Sequence changes in a nanobody against arsenate reductase

The target is arsenate reductase (glutaredoxin) from unclassified Flavobacteriaceae: MEFTIYHNPRCRKSREALEYLEEKGTEYRKVKYLEDLFDKETLGNVLKKIKLNPSEIVRKNETFWKKEYASRFLTEDQILEILVKHPRLIERPIITRSDKGVLARPLENLIDFLK

The starting nanobody, numbered sequentially like the target rather than by an antibody scheme, is: QVQLQESGGGLVQPGGSLRLSCAASGRTFGNYDASWFRQAPGKEREFVAVAYWSGGTTFYADSVQGRFTVSRDDAKNTVYLQMNSLKPEDTAVYYCAIRVILGLFKSKGYWGQGTQVTVSS

All structures and binding effects described here are computed, and none has been tested by experiment.

The first variant combines Y52D, F105R and G109R in the binder, and the predicted outcome is a large loss of binding. In the starting design, our reference, binder Y52 lies against target K60 and hydrogen-bonds to target W65, while binder F105 rests among target G44, L47, K48 and P54. Charges probably suit these positions poorly, although the variant has no reliable pose to show it.

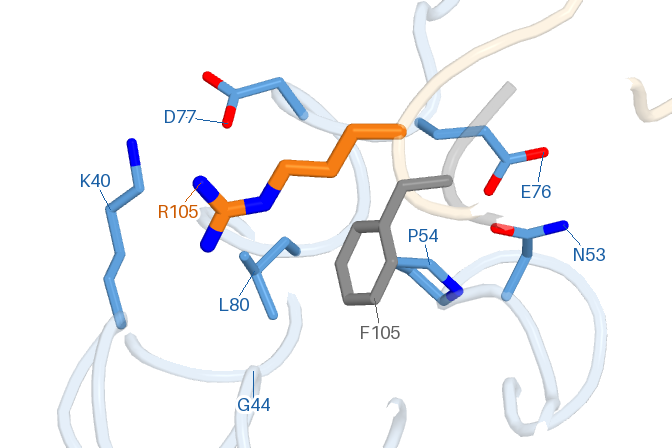
F105R, with the old side chain in gray, the new one in orange and target residues, including G44, P54 and L80, in blue. Only one of the repeated predictions is pictured each time, with dashes for its possible hydrogen bonds; the text counts only contacts that most of the models share.

Swapping in G103S and F105L is expected to leave a weaker binder. Both original residues hydrogen-bond to target N53 through their backbones. The new contacts are uncertain, but serine may restrict a turn that glycine allows, and leucine may fill less of the space the ring occupied.

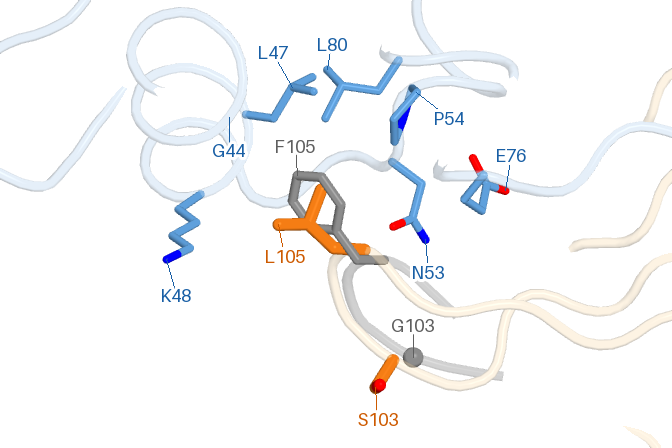
F105L and G103S beside target L47, K48, N53 and P54.

The modeled outcome for A97M, K106T and S107H, compared with the reference, is a heavy loss. Binder A97 normally sits against target F73, S107 hydrogen-bonds to target E76, and binder K106 is peripheral. Larger side chains at 97 and 107 could crowd the interface, though no dependable complex emerges.

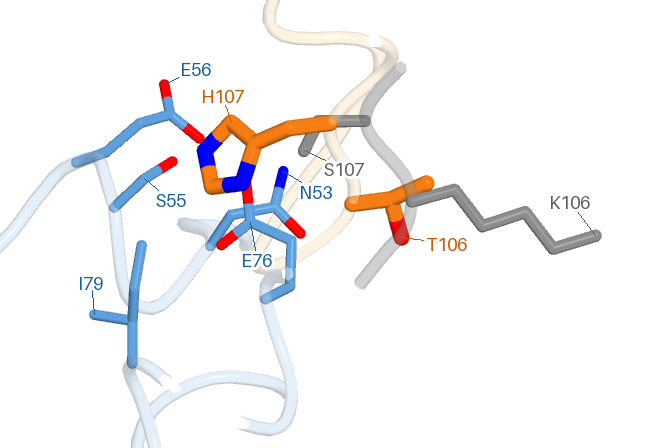
S107H and K106T, laid onto the reference pose, near target N53 and E76.

For R99T, F105T and S107D, predicted binding is much lower. In the reference, binder R99 lies along target F73 and hydrogen-bonds to the backbone of target L74. The variant's placement is unclear, but threonine seems too short to replace either arginine or phenylalanine, and aspartate could repel target E76.

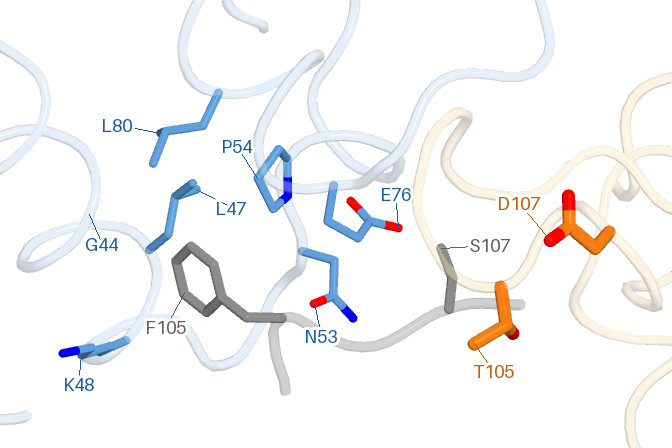
F105T and S107D, laid onto the reference pose, with target L47, P54 and E76.

The computed outcome of A97P, R99K and L104Y is a loss of binding. These changes alter two binder contacts with target F73, along with the leucine lying against target K48 and K51. Lysine keeps arginine's charge without its flat guanidinium group, and proline may disturb the strand, but with the pose unsettled neither can be singled out.

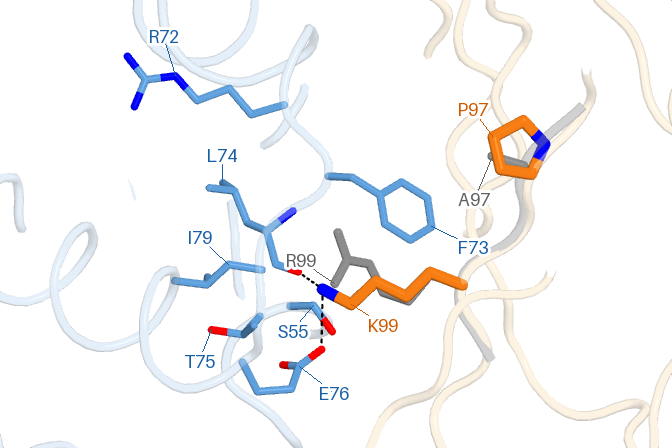
R99K and A97P near target F73, L74 and T75.

Introducing Y52F and F105M is predicted to weaken the binder. The first change removes the hydroxyl available to bond with target W65, and the second puts a flexible chain where a ring met target L47 and P54. Either could matter, and the model offers no trustworthy new contacts.

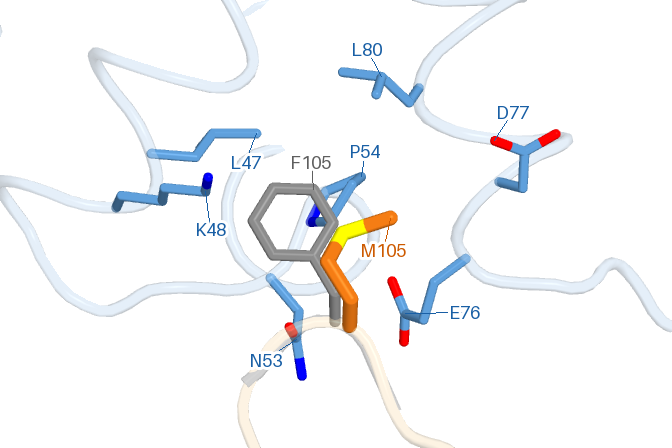
F105M among target L47, K48, P54 and L80.

Against the reference, Y52F, A97D and R99H give a large predicted loss. Besides removing the same hydroxyl, they would put a carboxylate beside target F73 and shorten the side chain that reaches target L74. Burying that charge is plausibly costly, although the binding geometry is unresolved.

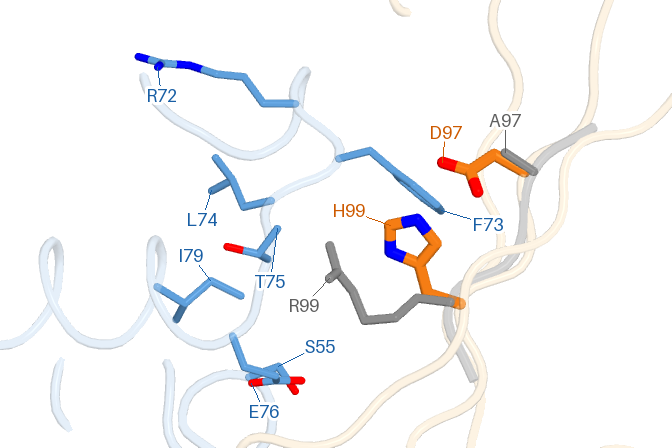
R99H and A97D, laid onto the reference pose, beside target F73 and L74.

For Y52F, F59H and F105M, modeled binding is lower. The added change makes the binder ring lying on target K66 and A70 smaller and more polar. The other two already fare poorly together, and there is again no firm pose, so histidine's own effect is unknown.

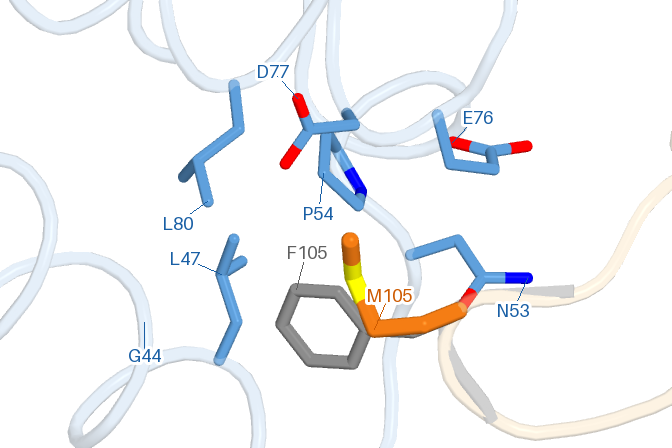
F105M with target G44, L47, N53 and P54.

The expected outcome of Y52W and L104A is a loss of binding. Tryptophan may not reproduce tyrosine's fit against target K60 and W65, while alanine offers less surface to target K48 and K51. The variant cannot be placed with confidence, and the starting design remains the reference.

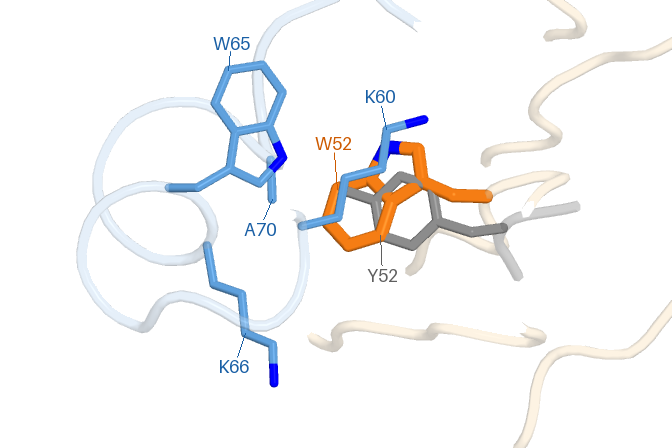
Y52W near target K60, W65 and K66.

Swapping in W53R and I101L is predicted to make a much stronger binder. Binder W53 has no consistent partner, whereas arginine hydrogen-bonds to target S55, despite approaching the like charge of target K60. Binder I101 only grazes the surface, but leucine, branching one carbon farther out, settles against target N53, E56 and E76. Binder R99 also gains target T75 and binder L104 gains target N53, while binder S107 lets go of target E76. The closer fit probably outweighs that loss, though the credit cannot be divided. Both changes enter the reference.

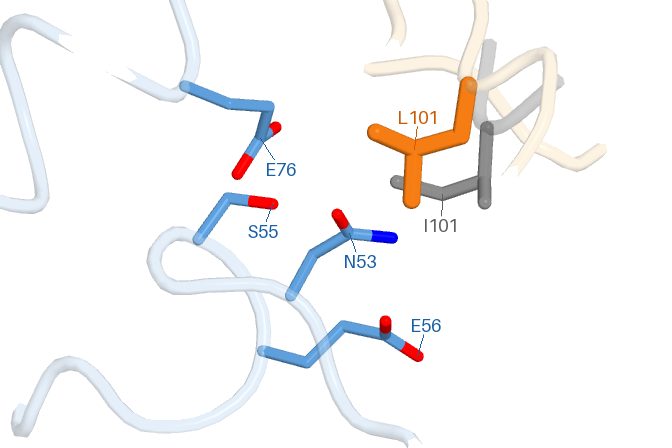
I101L beside target N53, S55, E56 and E76.

Relative to this new reference, the computed outcome for T57Q and T58I is a loss. Glutamine, like threonine, only brushes target K60 and N61, and binder position 58 has no steady contact either way. Binder F59 trades target A70 for K60, and binder R99 gains a salt bridge to target E76 but loses its packing on target L74. Binder R53 loses its bond to target S55. The exchange appears unfavorable, and the reference stands.

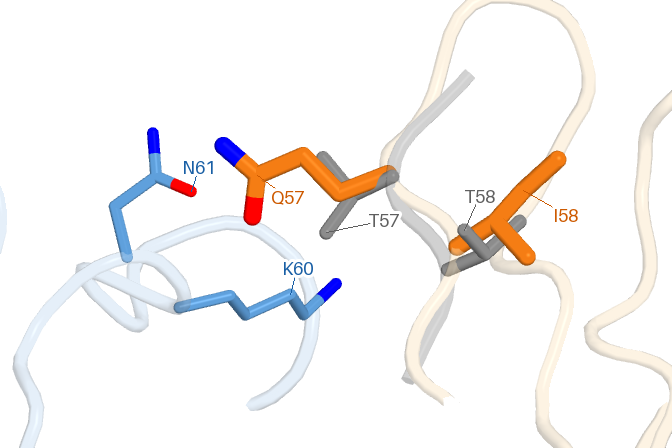
T57Q and T58I near target K60 and N61.

For T57Q and T58I together with F59Y, predicted binding is higher. Binder Y59 keeps the ring contacts with target K66 and A70, adds packing on target K60 and hydrogen-bonds to its backbone. Binder Q57 now lies against target K60 and N61, bonding to the latter, and binder R53 is no longer close to the lysine's charge. Only F59Y separates this variant from the previous one, so the hydroxyl makes the difference here, probably by anchoring CDR2. All three changes are carried forward.

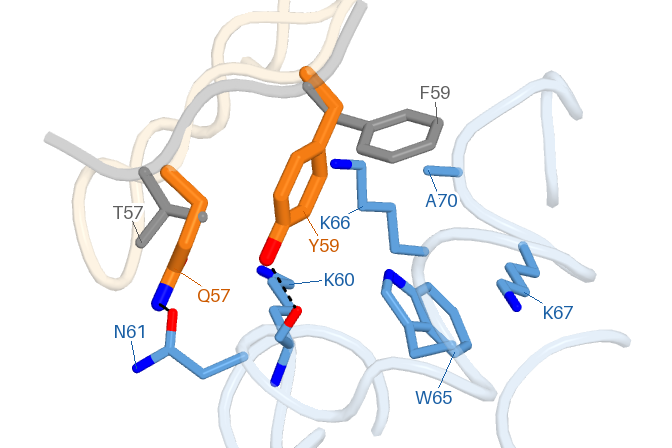
F59Y and T57Q with target K60, N61, K66 and A70.

The modeled outcome of Y59L, G103K and Y110W is a large loss of binding. Leucine cannot make tyrosine's bond to target K60, and lysine may strain the binder loop at target N53. Binder Y110 only skims target F73 in the reference. With no reliable pose, the causes remain conjecture.

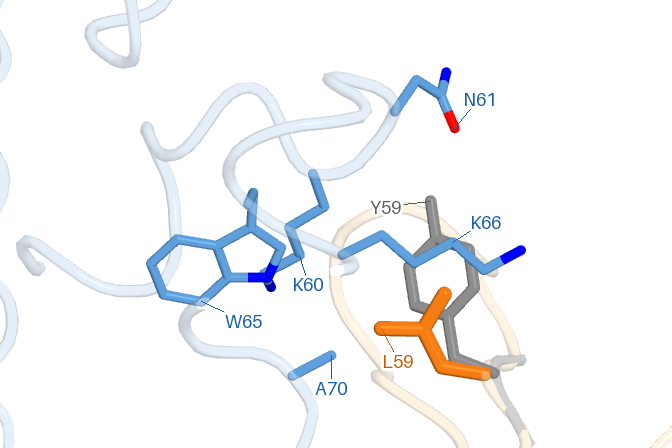
Y59L, laid onto the reference pose, near target K60, K66 and A70.

Putting in Q57S, Y59F and L101I is expected to leave a far weaker binder. Serine scarcely reaches target N61, phenylalanine retains only target K66, and isoleucine makes just glancing contact with target N53 and E76. Binder Y52 also loses its bond to target W65, and binder R99 exchanges packing on target L74 and T75 for a salt bridge to target E76. Both CDR2 and CDR3 seem to loosen.

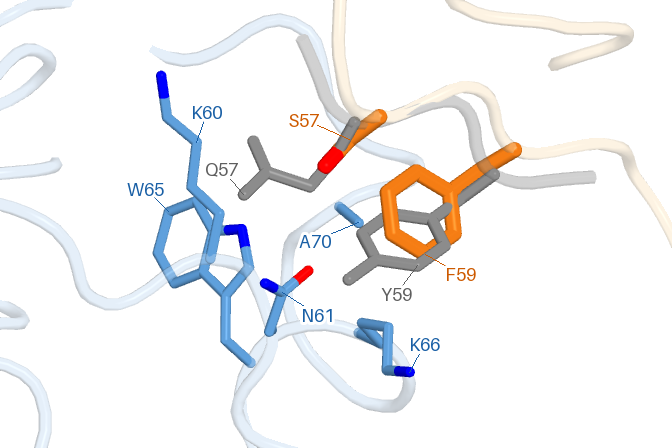
Y59F and Q57S beside target K60, N61, W65 and K66.

Compared with the reference, L101F and G109S bring a steep predicted loss. Phenylalanine may be too bulky where leucine meets target N53, E56 and E76, and serine adds a side chain close to target F73. The modeled complex is too uncertain to distinguish these possibilities.

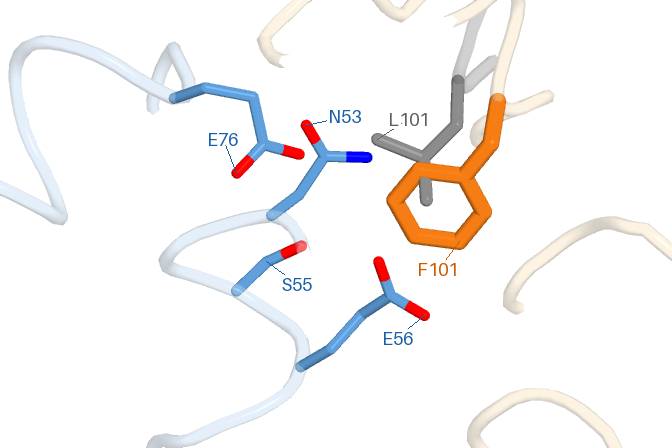
L101F with target N53, S55, E56 and E76.

For A34S, S35N and L102E, computed binding is higher. Binder S35 hardly reaches target F73, whereas asparagine lies against it, and binder F37 joins in. Binder positions 34 and 102 have no steady target contact before or after, and binder Q57 loses its hydrogen bond to target N61. Better enclosure of target F73 is a plausible explanation, but no change is isolated. All three are kept.

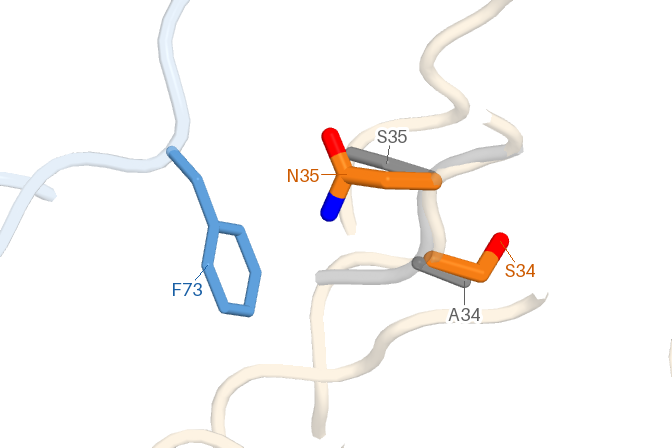
S35N and A34S with target F73.

This variant is the best overall and is predicted to bind far better than the start. It carries A34S, S35N, W53R, T57Q, T58I, F59Y, I101L and L102E: QVQLQESGGGLVQPGGSLRLSCAASGRTFGNYDSNWFRQAPGKEREFVAVAYRSGGQIYYADSVQGRFTVSRDDAKNTVYLQMNSLKPEDTAVYYCAIRVLEGLFKSKGYWGQGTQVTVSS

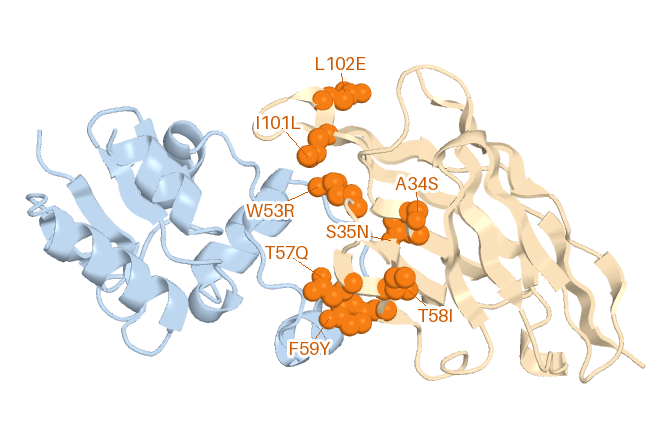
The whole final complex, with the target in pale blue, the binder in pale orange and side chains that differ from the start as orange spheres.

The predictions favor a binder that surrounds target F73 with the aromatic rings of F37 and W111, a small A97, N35 and a long R99 that also reaches the backbone of target L74. In CDR2 they favor tyrosines at 52 and 59, which combine packing with hydrogen bonds to target W65 and the backbone of target K60, supported by binder R53 and Q57. In CDR3 they favor leucine at 101, glycine at 103 against target N53, and hydrophobic L104 and F105 over the patch around target L47 and K48.

They disfavor removing either tyrosine's hydroxyl, replacing binder F105 or R99, enlarging binder A97 or G103, and using isoleucine or phenylalanine at 101. Most of these warnings come from combined changes, so the clearest single preference is for tyrosine over phenylalanine at binder position 59.